Target, an Imm33 domain-containing immunity protein from Actinomycetes: MEFIPNAGACLATLNVINRTGVVRWMVRVPSQMPADNGWQIMSHLDTTEYLNDLANWQIVDFNDLCAIEPALIGIWDMPVGSDLQIVRDDRIRIFDTPTGREIPVEAWYVPPDKRA

Starting nanobody, numbered sequentially along the chain: QVQLVESGGGLVQPGGSLRLSCVASGFTFSSNGRSYMGWFRQAPGKEREGLSRINLVIPGLTSYSDSVKGRFTISRDNAKNTVYLQMNSLKPEDTAVYYCARIVAGYYPVEVEYYWGQGTQVTVSS

The two are predicted to dock like this:
């Protein structure tokens, strides 16, 4: 399913892709390939050692990850340099990792077909 | 104990450049992927303003405030435990005390710890 037109590909850990863990940590870095949108999507289970092993990563379609975790739609257009965490308590909340500040829902990306 | 020592400040004319350095001790840069070094500044009568930050592990993970984007560049040398701020096209409104900081994000996003240097003065004046 396509939630975001032309969203491209990203990196995600196997714990995200296989749904062994839940999406927790998302960073956006400069991309070296045109189709790569620069997002790196990580689970709550992913330790530093796990993340340093390239065998634990795969290139995937960003829209496929949005099907796994719909909150990823909201981060789509946040700039390179973004470092975000998703928290699930009484609702879905997204935080800027280095400041601990919540990203307000008003700042979340809304796909063109969901706009009024 | 964490210590951060800034250097490279001084008096410079508008349009000039300065390169600030921050040497860190008491911790290893690459030990935690949720750690940053950052540059902040505080002008008299104003609140401390975040300027730039760099992740200590993930390559290319940097950010800049709108007030300095395109003029300032953050970089690091992990082997020297040092972070830099290259400041170009300096303006009088850049006059402030500049601080480096270690920023450590805890497991829950509501806990962020800051470790501050003592600051270095930058004055941009003709």
């Amino acid at each position: 399913m396509e939630f975001i037109p032309n969203a491209g590909a990203c990196l995600a850990t196997l714990n995200v892709i296989n749904r062994t863990g839940v999406v927790r940590w998302m960073v956006r870095v400069p991309s070296q390939m045109p189709a790569d949108n620069g997002w790196q999507i990580m689970s709550h289970l992913d330790t530093t050692e796990y993340l340093n092993d390239l065998a634990n990563w795969q290139i995937v379609d960003f829209n496929d990850l949005c099907a796994i975790e719909p909150a990823l739609i909201g981060i789509w257009d946040m700039p390179v340099g973004s470092d975000l965490q998703i928290v699930r308590d009484d609702r879905i909340r997204i935080f800027d990792t280095p400041t601990g500040r919540e990203i307000p829902v008003e700042a979340w990306y809304v796909p063109p077909d969901k706009r009024a | 104990q964490v210590q951060l020592v800034e250097s490279g400040g001084g008096l410079v004319q508008p349009g000039g450049s300065l390169r600030l350095s921050c040497v860190a001790s008491g911790f290893t840069f690459s030990s935690n992927g949720r750690s940053y070094m950052g540059w902040f500044r505080q002008a008299p009568g104003k609140e401390r303003e975040g300027l730039s930050r760099i992740n200590l592990v993930i390559p290319g993970l940097t950010s800049y405030s709108d007030s300095v984007k395109g003029r300032f560049t953050i970089s690091r040398d992990n082997a020297k435990n040092t972070v830099y701020l290259q400041m170009n096209s300096l303006k009088p409104e850049d006059t402030a005390v500049y601080y480096c900081a270690r920023i450590v994000a805890g497991y829950y996003p509501v806990e962020v710890e800051y470790y501050w240097g003592q600051g270095t003065q930058v004055t941009v004046s003709s």

All structures and effects on binding described here are computed predictions, not measurements.

Problem: How does Arg34→His in CDR1 rate as a change to the binder?

Solution: Harmful, the prediction says. Arg34 rests against target Trp25, whereas the histidine design cannot be placed reliably on the target. Arginine's long side chain may cover the tryptophan ring better than a short imidazole can.

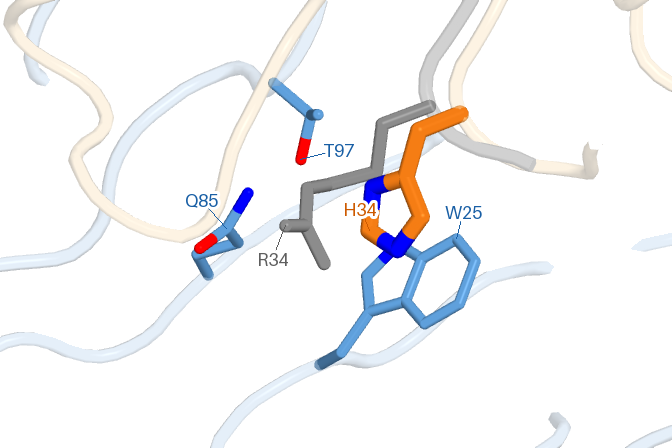
Arg34→His with target Trp25, Gln85 and Thr97, showing the old side chain in gray, the new in orange and target residues in blue. Each close-up shows one of several predicted models, with close polar atoms joined by dashes; the text follows the consensus of the predictions, so the two can differ.

Problem: Does Tyr36→Arg in CDR1 improve or worsen binding?

Solution: It greatly worsens predicted binding. Tyr36 hydrogen-bonds to target Asp83 and lies against both Asp83 and Pro98. Arginine could in principle pair with the aspartate, yet no dependable complex emerges, suggesting that the aromatic ring matters here.

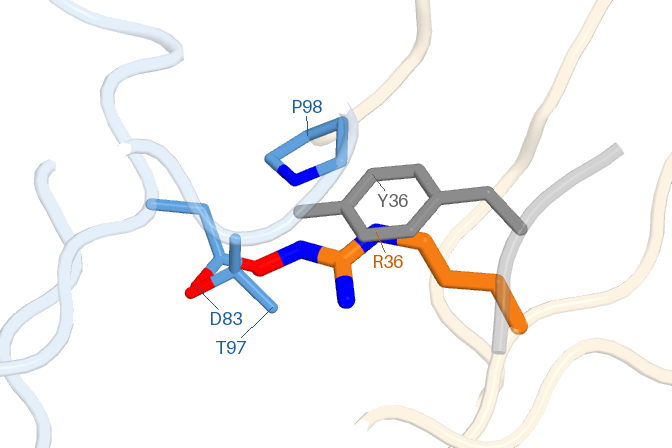
Tyr36→Arg with target Asp83, Thr97 and Pro98.

Problem: What is Gly33→Ala in CDR1 likely to do to binding?

Solution: It is predicted to enhance it, and this design becomes the current lead. Glycine only grazes target Trp25 and Thr48; alanine sits against both and makes a backbone hydrogen bond to Thr48. Its methyl group probably fills a small gap or steadies the loop. Elsewhere, binder Tyr36 gains target Thr97, while binder Ile58 loses target Val27.

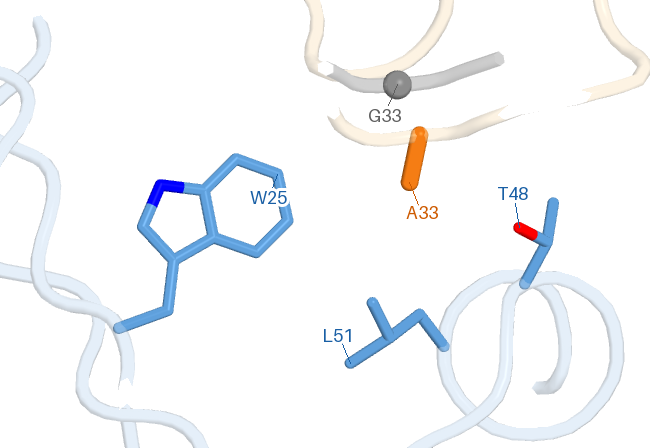
Gly33→Ala with target Trp25, Thr48 and Leu51.

Problem: Rate Ile58→Thr in CDR2: helps, hurts, or neutral?

Solution: It hurts modelled binding badly. Ile58 leans on target Trp25, and with threonine the binder's placement becomes uncertain. A smaller, more polar side chain presumably makes a poor partner for the indole ring.

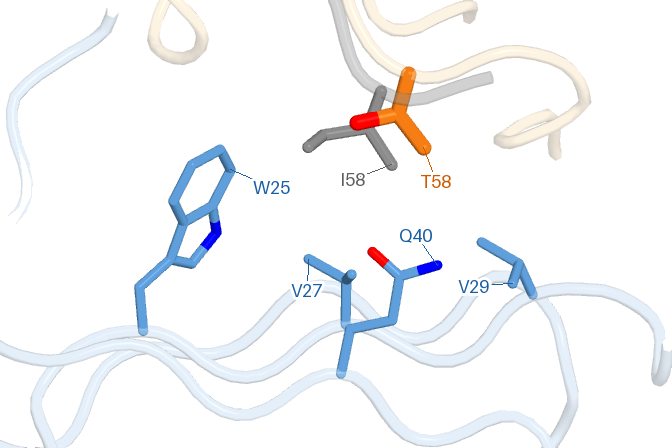
Ile58→Thr, overlaid on the earlier design's pose, with target Trp25, Val27, Val29 and Gln40.

Problem: With Ala33 in place, how does the Arg34→His design compare with the current lead in affinity?

Solution: Its predicted affinity falls short. Both side chains contact target Trp25 and Thr97, so the contacts do not explain the difference.

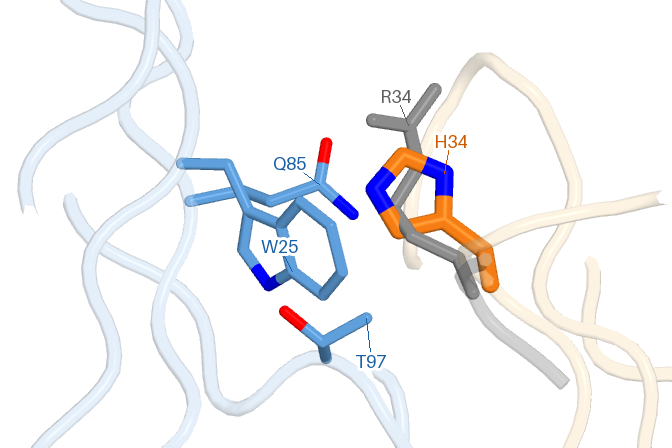
Arg34→His with target Trp25, Gln85 and Thr97.

Problem: How would you rate Ala33→Gln as a modification to the binder?

Solution: Harmful, as modelled. Glutamine keeps target Trp25 and Thr48 and reaches Leu51, and binder Ile58 regains target Val27. However, the backbone hydrogen bond to Thr48 disappears. Glycine lacks it too, which suggests that alanine's size positions the backbone for this bond.

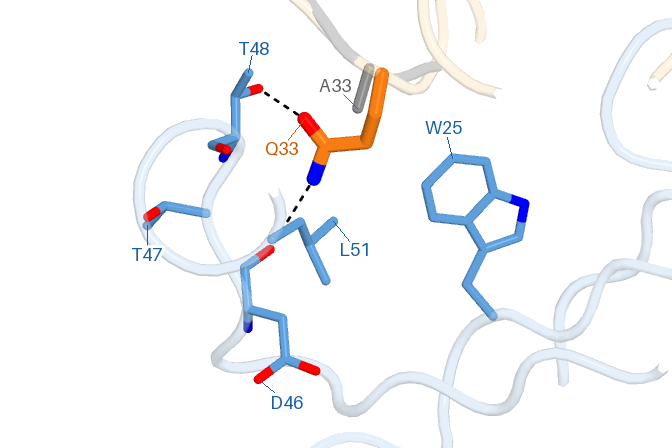
Ala33→Gln with target Trp25, Asp46, Thr47, Thr48 and Leu51.

Problem: Can you tell whether Ser31→Gly in CDR1 improves or worsens binding?

Solution: It worsens computed binding. Either residue only brushes target Thr48, but binder Tyr36 loses its contact with target Thr97. Serine may help hold CDR1 in shape, while glycine allows more movement.

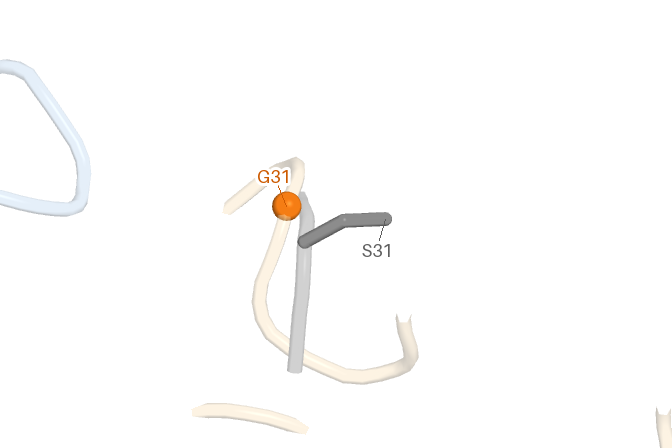
Ser31→Gly, with no target residue near enough to draw.

Problem: What is Val112→Gln in CDR3 likely to do to binding?

Solution: It is expected to diminish it. Valine fits against target Pro98 and Thr99; glutamine instead hydrogen-bonds to the backbone of Thr97 and Pro98. Binder Arg53 gains a hydrogen bond to the Pro98 backbone, and binder Pro109 meets target Gln85. But binder Tyr36 loses its packing against target Asp83 and Pro98, and binder Arg34 leaves target Thr97 and nears the like charge of target Arg24. The new bonds apparently cannot repay these costs.

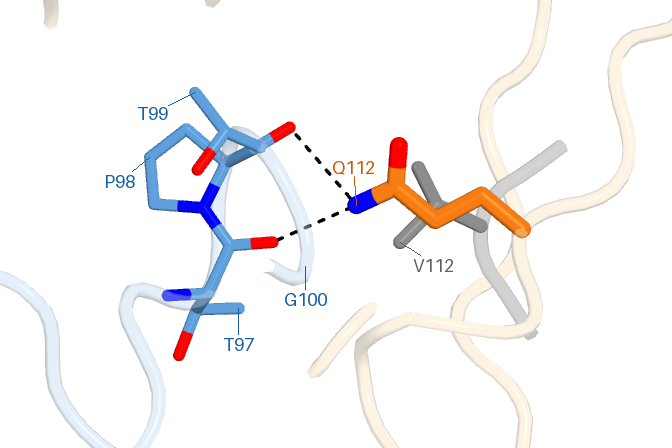
Val112→Gln with target Thr97, Pro98, Thr99 and Gly100.

Problem: Rate Ser31→Asp/Pro109→Gly, in CDR1 and CDR3: helps, hurts, or neutral?

Solution: The pair hurts predicted binding severely. Ser31 has only slight contact with target Thr48, while Pro109 nestles against target Val87 and Phe95. The mutated binder finds no convincing placement. Losing proline's rigid, nonpolar ring is a plausible cause, but the two effects cannot be separated.

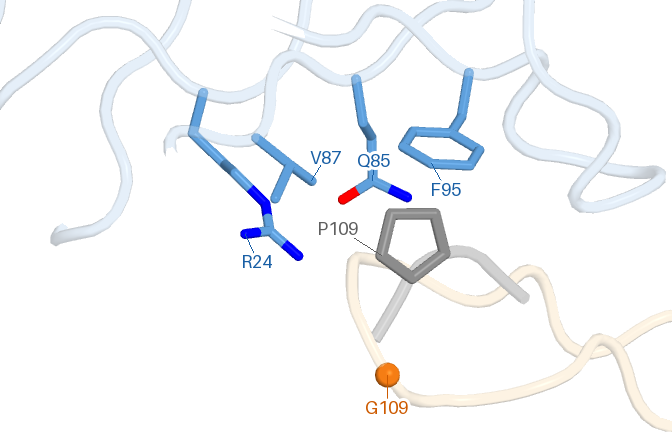
Pro109→Gly, overlaid on the earlier design's pose, with target Arg24, Gln85, Val87 and Phe95.

Problem: How does a design with Val57→Thr in CDR2 compare with the current lead?

Solution: It falls far short in predicted affinity. Val57 merely skims target Asn52, and the threonine design gives no trustworthy complex. So light a contact does not explain the loss; perhaps the nonpolar valine supports CDR2 itself.

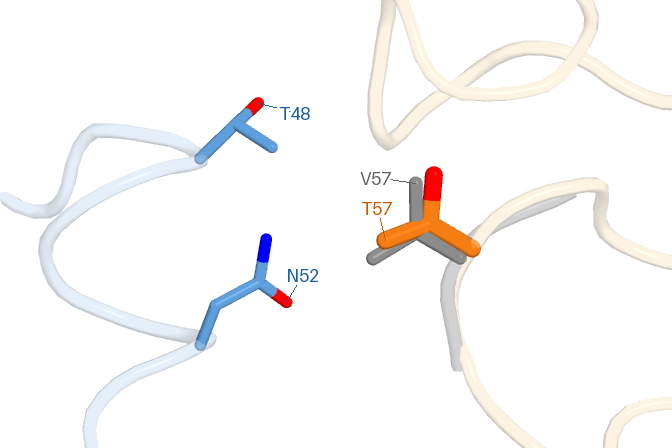
Val57→Thr with target Thr48 and Asn52.

Problem: How does Tyr108→Asp in CDR3 rate as a change to the binder?

Solution: Highly beneficial, by prediction, and this becomes the current lead. Tyr108 contacts target Val87 and Asp89 in the starting design, but by this stage only grazes target Arg24. Aspartate makes no lasting target contact, so direct contacts leave the gain unexplained. Longer-range attraction to the positive Arg24 is one possibility.

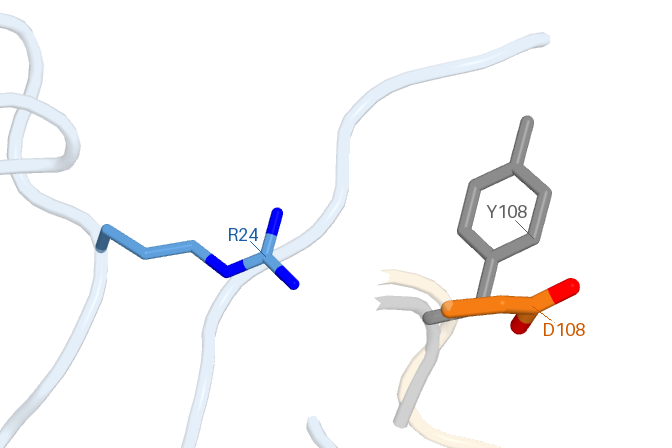
Tyr108→Asp with target Arg24.

Problem: Does Arg34→His/Glu111→Asp, in CDR1 and CDR3, improve or worsen binding?

Solution: It worsens modelled binding. Histidine retains target Trp25 and Thr97 but loses the contact arginine now makes with Gln85. Neither acid at binder position 111 steadily touches the target. The earlier histidine designs cast suspicion on position 34, though Asp111 may contribute.

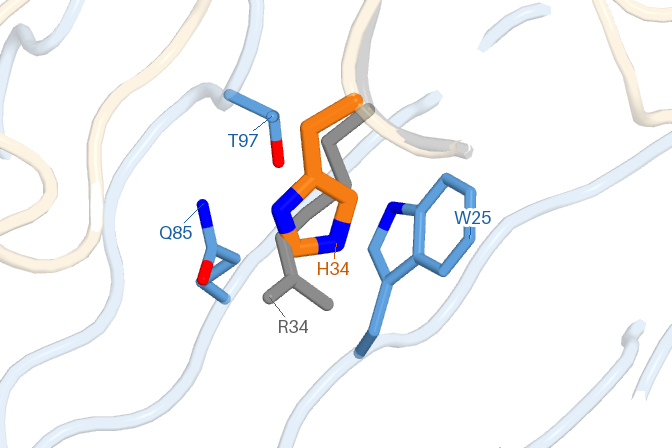
Arg34→His with target Trp25, Gln85 and Thr97.

Problem: What is Ser30→Gly/Tyr107→Glu, in CDR1 and CDR3, likely to do to binding?

Solution: It is predicted to enhance it, and both mutations join the current lead. Binder position 30 still just brushes target Thr48, and position 107 keeps its backbone hydrogen bond to target Arg24. These unchanged contacts offer no explanation. Glutamate may complement Arg24's charge, but neither mutation can be credited alone.

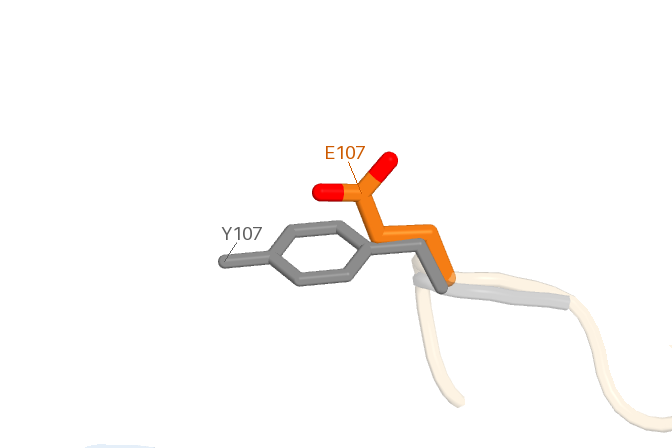
Tyr107→Glu, with no target residue close enough to show.

Problem: Rate Ser31→Asp/Arg34→His in CDR1: helps, hurts, or neutral?

Solution: It hurts computed binding. Binder position 31 stays at the fringe of target Thr48. Histidine keeps target Trp25 but gives up arginine's contact with Thr97 and hydrogen bond to Gln85, while binder Ala33 loses its snug fit against Thr48. This design alone cannot divide the blame.

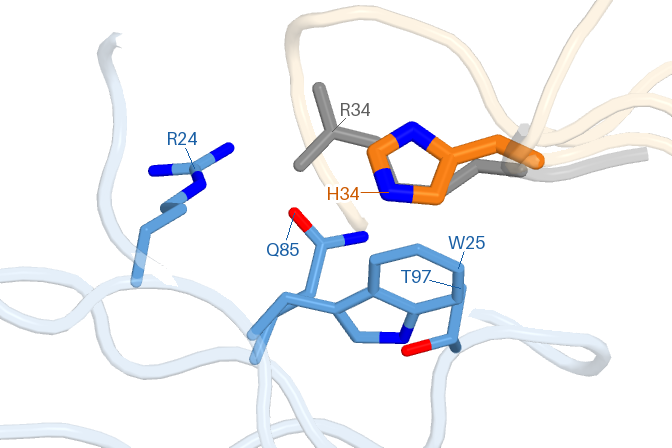
Arg34→His with target Arg24, Trp25, Gln85 and Thr97.

Problem: How does Arg34→His alone now compare with the current lead in affinity?

Solution: It is predicted to fall short. The same contacts vanish, so those losses do not require Asp31. Histidine removes the like-charge pairing with target Arg24, but arginine's reach appears to be worth more than that relief.

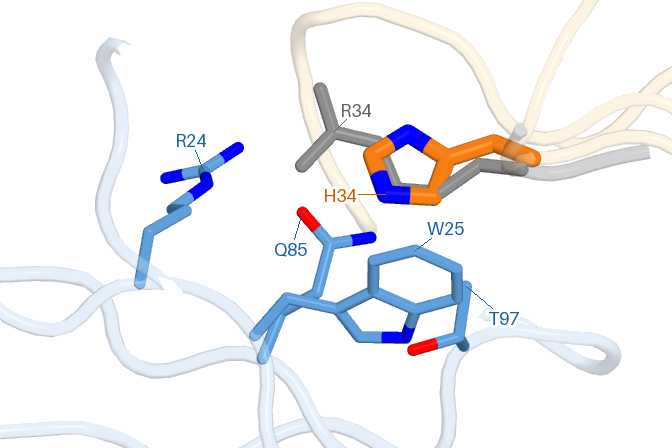
Arg34→His alone, with target Arg24, Trp25, Gln85 and Thr97.

Problem: How would you rate Asn32→His/Val110→Pro, in CDR1 and CDR3?

Solution: Harmful, according to the prediction. Binder position 32 hardly reaches target Thr48 either way. Pro110 keeps valine's contact with target Phe95 and adds Val87, but neighboring Pro109 loses both. Binder Ala33 also loses its packing against Thr48, although binder Arg34 and Ala105 gain packing against target Gln85 and Thr97, respectively. The loops may shift unfavorably, with either mutation responsible.

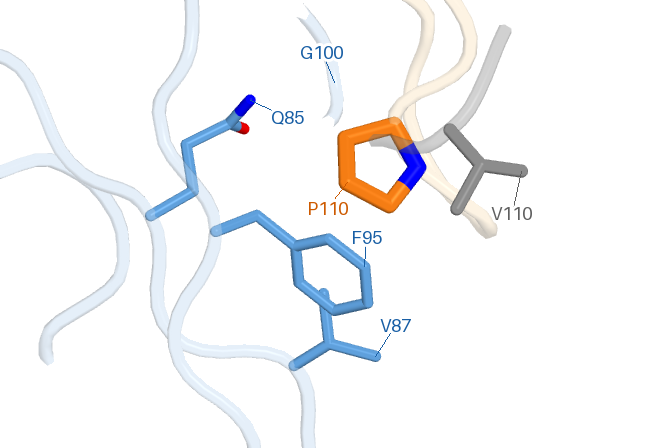
Val110→Pro with target Gln85, Val87, Phe95 and Gly100.

The best design overall carries Ser30→Gly/Gly33→Ala/Tyr107→Glu/Tyr108→Asp and is predicted to bind far better than the start, with a confidently modelled interface: QVQLVESGGGLVQPGGSLRLSCVASGFTFGSNARSYMGWFRQAPGKEREGLSRINLVIPGLTSYSDSVKGRFTISRDNAKNTVYLQMNSLKPEDTAVYYCARIVAGEDPVEVEYYWGQGTQVTVSS

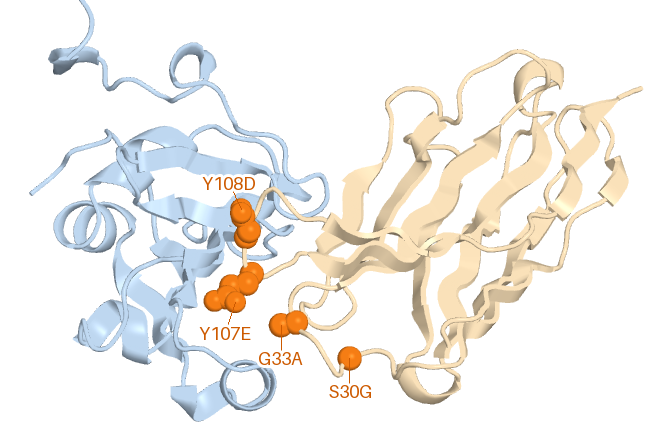
The final complex, with the target in pale blue, the binder in pale orange and side chains that differ from the start as orange spheres.

For this target, the predictions favor a binder that surrounds target Trp25 with a small alanine at 33, a long arginine at 34 and a nonpolar isoleucine at 58. Ala33 also offers its backbone to target Thr48, and Arg34 hydrogen-bonds to target Gln85. Around target Pro98, they favor a nonpolar valine at 112 and a tyrosine at 36 that also bonds to target Asp83. Binder Pro109 and Val110 cover the hydrophobic patch at target Val87 and Phe95. Binder Arg53 and Leu61 add further contacts, though no alternatives are tested.

The predictions also favor acidic CDR3 residues near target Arg24: Asp108 clearly, and Glu107 as tested together with Gly30. They disfavor histidine at 34, arginine at 36, glutamine at 33 or 112, threonine at 57 or 58, and glycine at 31. In general, they reward keeping close nonpolar contacts over exchanging them for polar ones.